A leucine on a strand of the target, a uracil-DNA glycosylase-like domain-containing protein from Brevundimonas, met the starting minibinder in two ways: its backbone paired with a binder strand, and it also offered a nonpolar surface to rest against.

Target sequence: MGAQQGTPKFDPLDGGDEAEILVLLETPAPGPQADRLVSIDNPTGTARNLKRAMEAAGLDRRRIVLWNTVPWLRSGSARPLTRQEIASGLATLEGLVTPLHRLRAAVLCGRVAAMAAPTLTRLRPEVELCLAPHPSPTFINTAPEHRLGLQAAFAWAAALITP

Starting binder, 76 residues: MIILRIDVLSKKGDKDFFEVEEMADGTYYVNEREALPGGIWRIKVRKLEDKDKEIKEVIKKIEKEFKEILSIENFE

The two are predicted to dock like this:
């Protein structure tokens, strides 16, 4: 949407349109990298925390799609998202979830992702929603229960898709 | 459109919130929390049939399940 600096792309090693679980974050890290991916393999603390929690919960990356509530790169550094930016991101959710015909659940990481819940329920009322701690090191390192909560949310999602 | 926002503090000390949204057709929904094992929350968005009565019930439930309400903002 607004967009201007580009939107990171889905990681082709993740589940694509066969994904059963949406893992929704806040926004891409700032930076000028073109062609970057939204990926648990990115060299960031957030990606490492996601990867560890998914591994501990037995959640296979090929069953997930990882995305951001406000998906485009923003100019500036860590300034807070405005309500208008969040609304613009929420407006993109239909395009995100429409092709996900196997989607069963979404793990909403952090307050901004949690704001997607009414939109996701309207678009896909059958999809289960779980609020999880955001995996950012600045949040998850503030208490061990945040790391355990992220792991528990992924375990919950894994259990929904395991017969 | 979000018409009401309730910011809360969980018993574990985390900030969270509830929102009541008015849809284009005049119906109202609230995001609802259900506790899951492991200290996490399942979220359901529930339709409000009697808006004024049910908002009071939502607030009472929050007062029981959360440490405190930090703010209530009305956007109507």

Every structure and binding effect described here was computed, not measured.

That leucine was L131. The binder's fourth strand ran beside it, with backbone hydrogen bonds from binder W41 to target L131 and from binder I43 to target L129. Target helices flanked this pairing, with R111 through R122 on one side and G149 through W156 on the other. Each mutant was made from the running best, initially the starting binder, and compared with it.

The first mutant was V45E, and the predicted verdict was a large loss. Binder V45, on the fourth strand, had rested against target T121. With glutamate there, the binder could not be placed reliably, so no new contacts could be read. A likely reason was that a charged group is costly to take out of water and fits poorly where a small nonpolar side chain sat. Valine stayed.

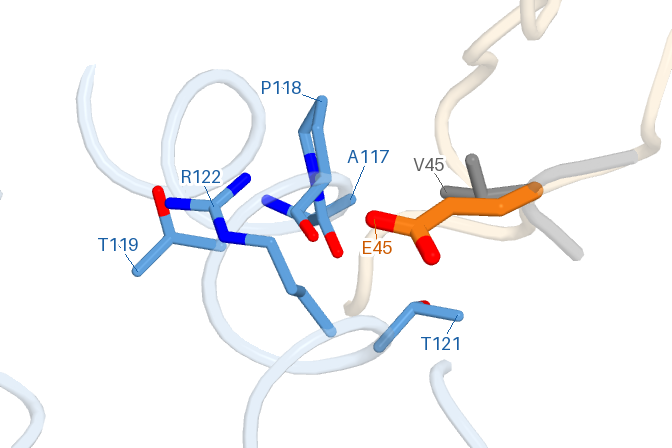
V45E laid onto the earlier pose, with the old side chain in gray, the new one in orange, and target A117, P118, T119, T121 and R122 in blue. Dashes in these pictures mark polar contacts in a single prediction; the discussion ignores those that don't recur across predictions.

The G38D variant showed poorer predicted binding. Binder G38 lay in a loop that grazed target G149 and A152, and the mutant had no dependable pose. Glycine allows turns that other residues find awkward, so aspartate may have strained or crowded the loop in this particular design, though there were no contacts to confirm it. The change was dropped.

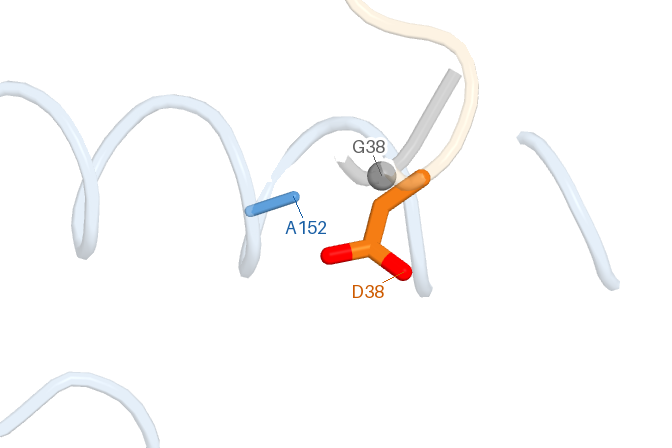
G38D in the binder loop, with target A152.

Predicted binding to the target, given R5K, stayed level. Binder R5, on the first strand, had sat close to the like charge of target R111. Lysine made no lasting contact, and elsewhere binder F17 lost touch with target M115. Any relief from repulsion was apparently small or offset, and the starting binder remained the running best.

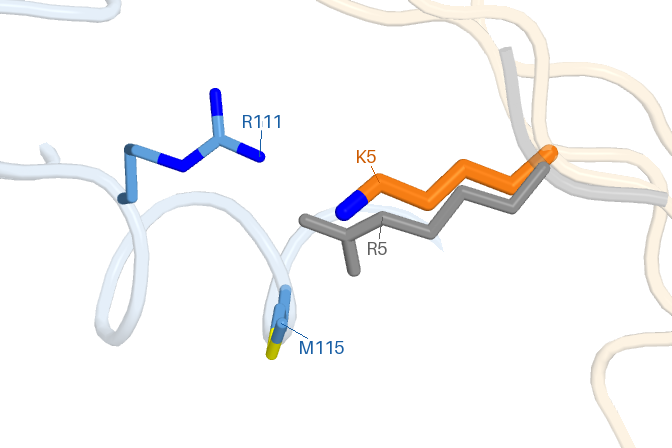
R5K, shown with target R111 and M115.

For W41F, the computed verdict was a gain. At this fourth-strand position, tryptophan and phenylalanine made the same backbone hydrogen bond with target L131. The smaller ring may have been easier to accommodate, but the contacts did not explain the improvement. W41F was carried into the running best.

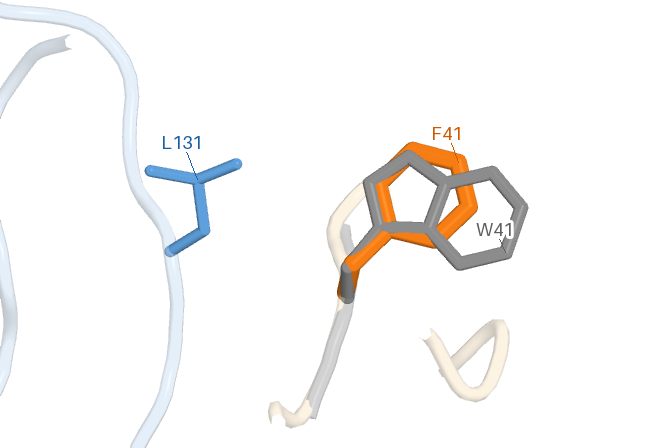
W41F beside target L131.

The E21Q variant showed far better predicted binding. Binder E21, on the second strand, had formed a salt bridge with target R122. Glutamine instead hydrogen-bonded to the backbone of target M115 and lay against M115 and P118. The pose shifted too: binder M1 reached target R83, binder M23 and Y29 settled on target P118, and binder F17 drew away from target A114 and M115.

Glutamine is about the size of glutamate, but it is neutral and can donate a hydrogen bond. That probably let it sit close to a largely nonpolar stretch of helix, in an arrangement worth more than the salt bridge. The running best became E21Q/W41F.

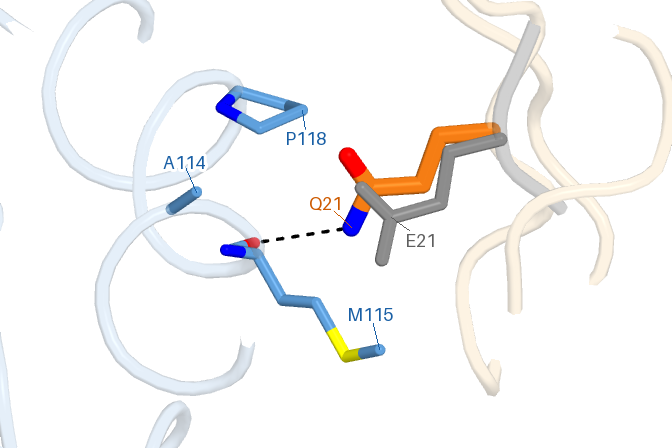
E21Q with target A114, M115 and P118, the old binder laid onto the new pose.

With R33F, modelled binding rose sharply. Binder R33, on the third strand, had only skimmed target A114 and L131, whereas phenylalanine pressed against L131. An aromatic ring plausibly covered the leucine better than a flexible, charged side chain could, adding nonpolar contact next to the paired strands. The running best became E21Q/R33F/W41F.

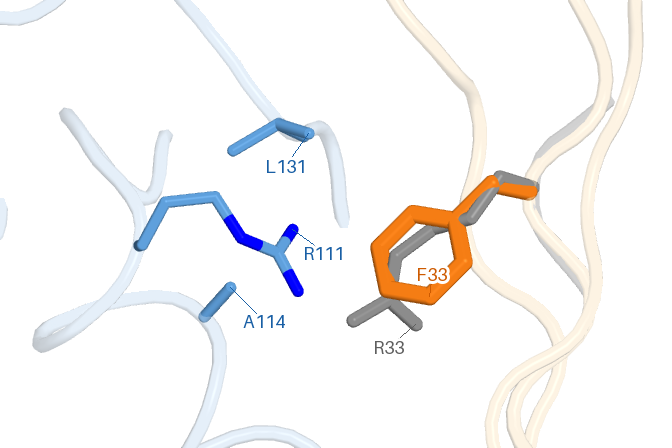
R33F among target R111, A114 and L131.

F17P came next, with a large predicted loss as its verdict. Binder F17, on the second strand, by now only brushed target R111 and L131, and proline held no stable contact. Binder M1 gained contact with target A87 and binder I3 with target M115, but binder I43 no longer nestled against target L129. Proline lacks a backbone NH and fits poorly within a sheet, so the damage probably came from a distorted strand more than from the missing ring. The change was discarded.

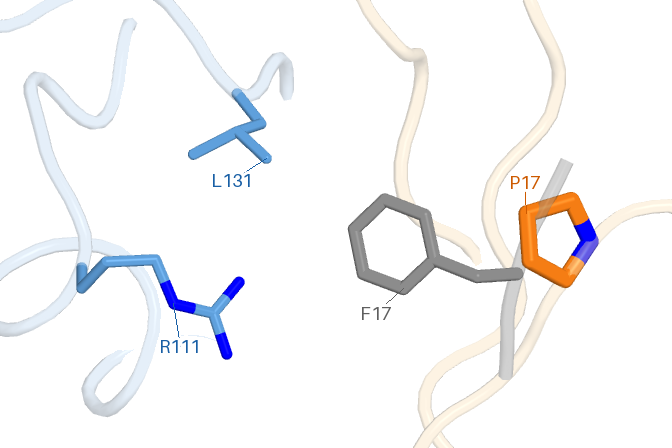
F17P, shown with target R111 and L131.

The D16N variant showed essentially unchanged predicted binding. Neither aspartate nor asparagine at this second-strand position engaged the target consistently. As with E21Q, an acid became an amide, but here the amide seemed to have no surface to act on. The running best kept D16.

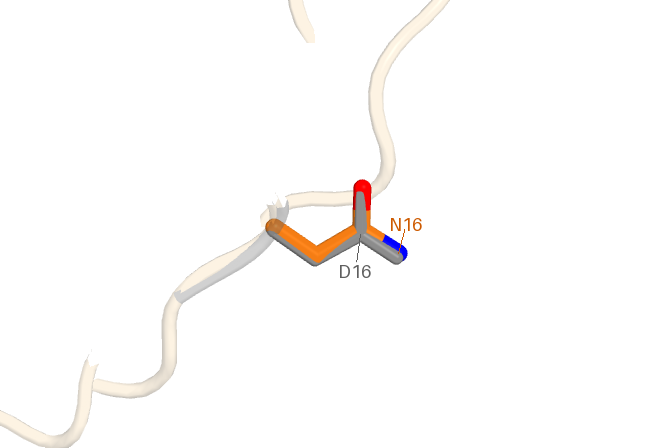
D16N, with no target residue near enough to be drawn.

Computed binding, given E22K, held level. Binder position 22, also on the second strand, had no regular partner on the target with either charge. Neighboring side chains in a strand point to opposite faces, which may be why a charge reversal right beside Q21 mattered so little. It was not retained.

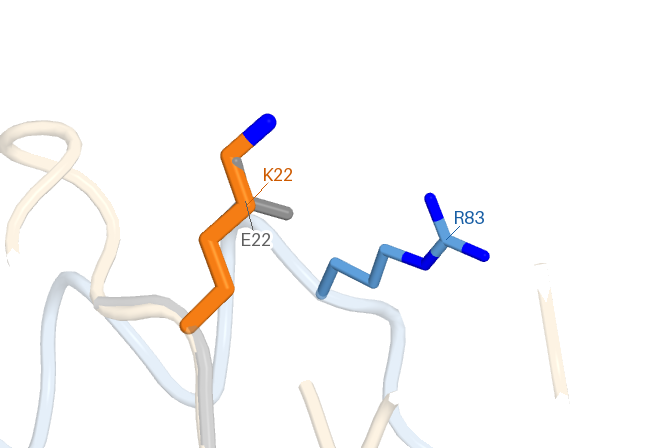
E22K, shown with target R83.

The predicted verdict on V45W was a large loss. In the running best, binder V45 fitted against target A117, P118 and T121. Tryptophan kept P118 and T121 and even added a hydrogen bond to T121, but it lost A117. Its double ring was probably too bulky to settle where valine did. Together with V45E, this suggested a spot suited to a side chain both small and nonpolar, and V45 stayed.

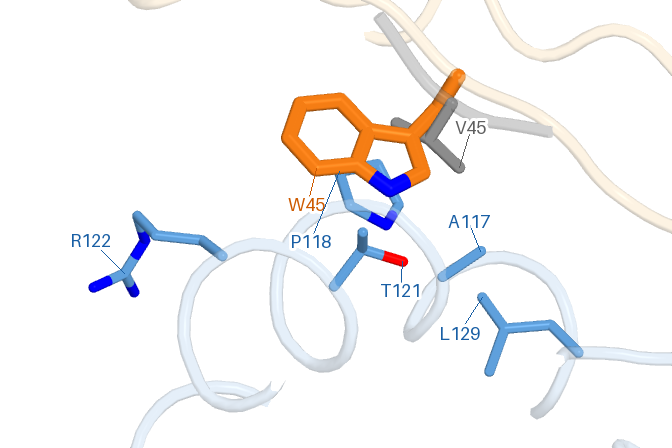
V45W among target A117, P118, T121, R122 and L129.

The F41W variant, which restored the starting residue, showed about the same predicted binding. Both rings lay against target L131, and both residues kept the backbone hydrogen bond to it. Phenylalanine's earlier advantage thus did not reappear once Q21 and F33 were present, perhaps because the shifted pose accommodated either ring. The running best kept F41.

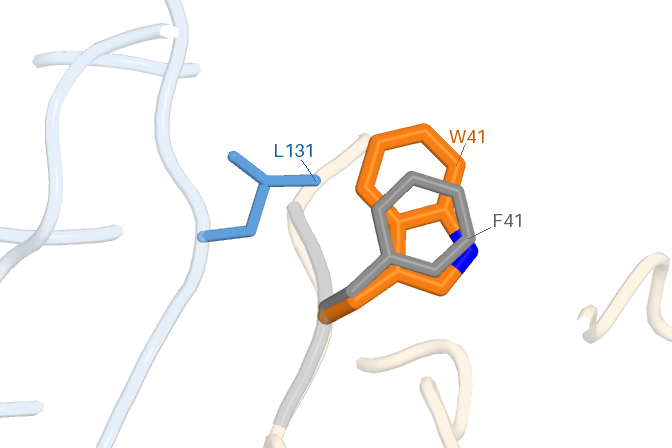
F41W beside target L131.

Modelled binding stayed level with F33Y. Tyrosine on the binder's third strand covered target L131 as phenylalanine had. The shared ring appeared to be the useful feature, with the added hydroxyl making little difference. F33 remained in place.

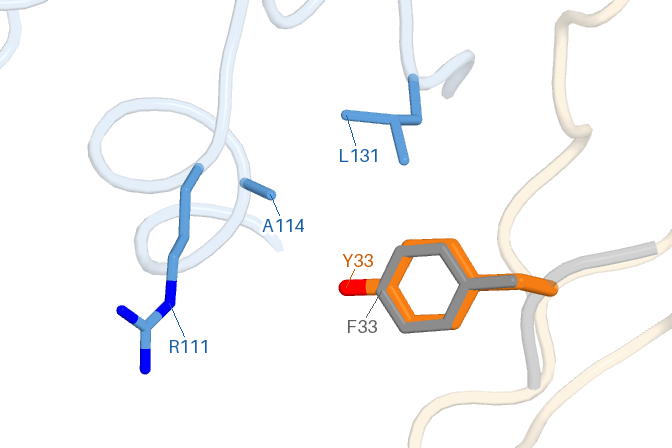
F33Y among target R111, A114 and L131.

G38D was tried again, now on E21Q/R33F/W41F, and the computed verdict was neutral. The binder's loop glycine had lightly touched target E145, G149 and A152, while aspartate leaned on A152. The same change had hurt the starting binder, so the intervening changes may have given the loop more latitude. It was not adopted, but it illustrated how an outcome can depend on the rest of the design.

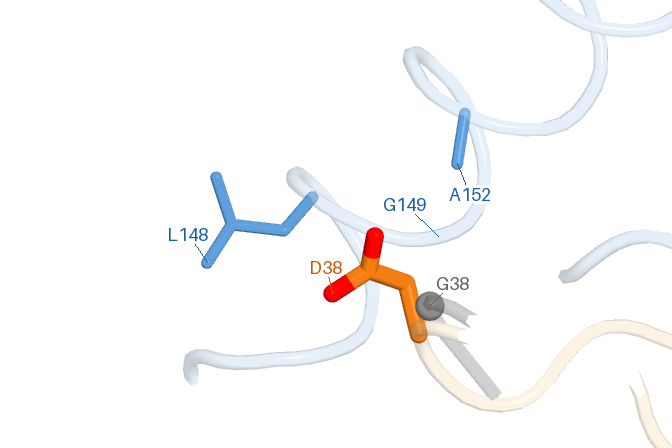
G38D with target L148, G149 and A152.

The F17Y variant showed no real difference in predicted binding. Binder F17 had made glancing contact with target R111 and L131, and tyrosine grazed only L131. Both residues suit a strand, and at the fringe of the interface the hydroxyl seemed to find nothing useful to do. The running best was unaltered.

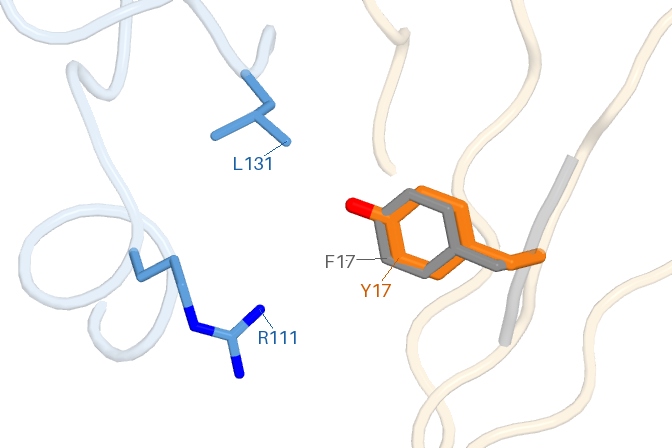
F17Y, shown with target R111 and L131.

Given I40V, the binder was expected to hold the target about as well as before. Binder I40, on the fourth strand, sat against target C130, G149, A152 and A153. Valine, one carbon smaller, kept all but G149, which suggested that a branched nonpolar side chain reaching the others was enough. I40 stayed.

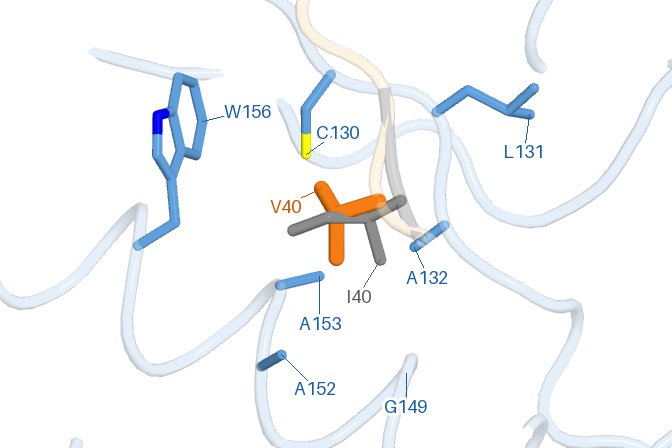
I40V among target C130, L131, A132, G149, A152, A153 and W156.

For G38S, the predicted verdict was neutral. Serine in the binder loop skimmed target E145, G149 and A152 as glycine had, and also brushed L148. None of these became a firm contact, consistent with a loop that now tolerated a small side chain without profiting from it. Glycine was kept.

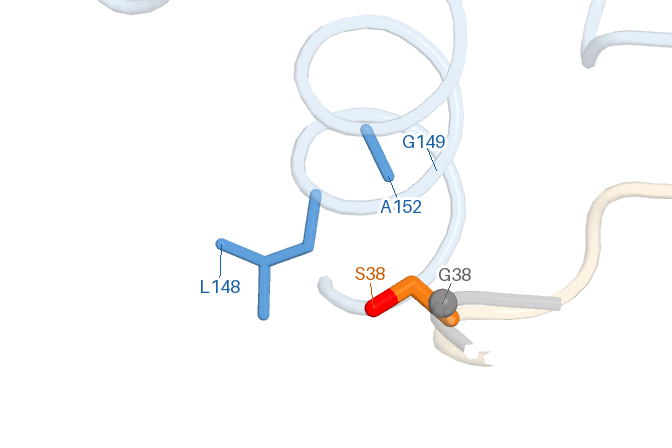
G38S with target L148, G149 and A152.

The E19D variant showed much the same computed binding. Binder E19, on the second strand, had formed a salt bridge with target R111, which the shorter aspartate did not maintain. Elsewhere, binder I2, N31 and F33 gained contact with target M115, P118 and A114, respectively. Either the salt bridge contributed little or the new contacts made up for it. The running best kept E19.

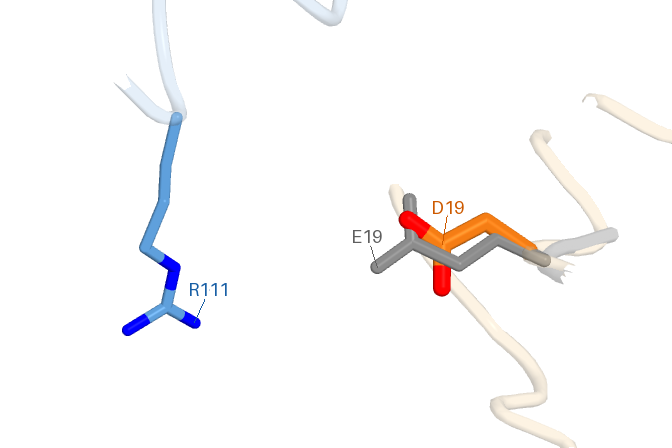
E19D, shown with target R111.

Predicted binding, given F17E, remained level. Glutamate traded binder F17's faint contacts with target R111 and L131 for a salt bridge to R111, while binder N31 met target P118 and binder F33 met target A114. Exposed salt bridges often yield little because water already satisfies both charges, and that may have applied here. The change was not kept, but the ease of losing the ring supported a backbone explanation for F17P.

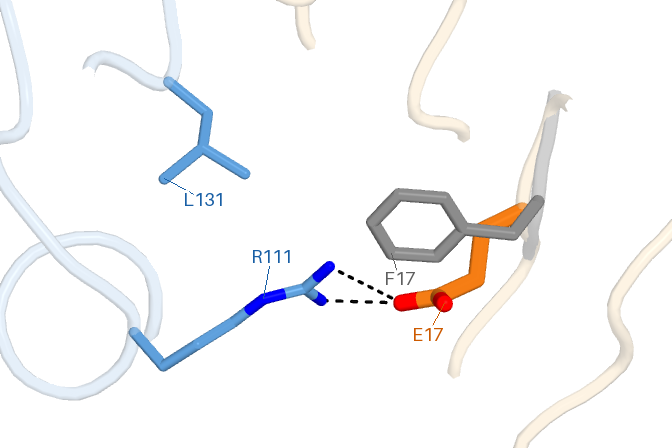
F17E, shown with target R111 and L131.

The best design overall was E21Q/R33F/W41F. It was predicted to bind far better than the starting binder, and its interface was modelled with confidence.

Final binder: MIILRIDVLSKKGDKDFFEVQEMADGTYYVNEFEALPGGIFRIKVRKLEDKDKEIKEVIKKIEKEFKEILSIENFE

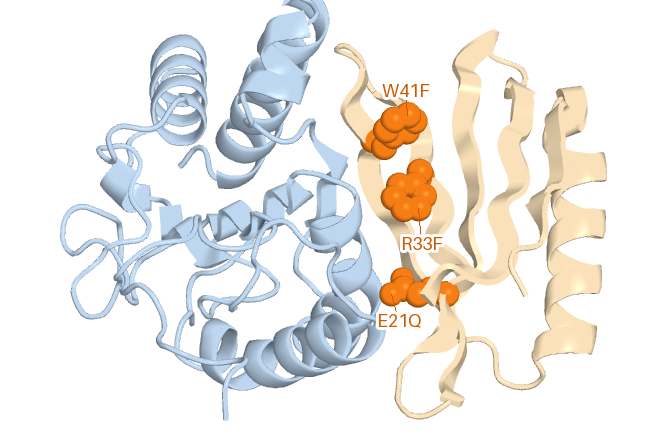
The whole final complex, with the target in pale blue, the binder in pale orange, and the side chains that differ from the start as orange spheres.

Taken together, the predictions favored a binder that paired a strand with the target and surrounded that pairing with nonpolar contact. Binder positions 41 and 43 supplied the backbone hydrogen bonds to target L131 and L129. An aromatic ring at binder position 33, phenylalanine or tyrosine, suited target L131, while position 41 accepted phenylalanine or tryptophan in the final setting and position 40 took isoleucine or valine. Binder I43, and binder L36 against target W156, were part of the interface at both start and finish, but neither was varied.

Along the target helix bearing M115 and P118, the predictions strongly favored neutral glutamine over glutamate at binder position 21, with binder M23 and Y29 also gathered on P118, and a compact nonpolar valine at position 45. They argued against an acid or a bulky ring at 45 and against proline in the strand at 17, and they left aspartate at 38 dependent on its setting. Adjusting charges around target R111 brought no predicted benefit. What this target favored in the models was close-fitting, uncharged side chains over its L131 and P118, presented on an undistorted sheet.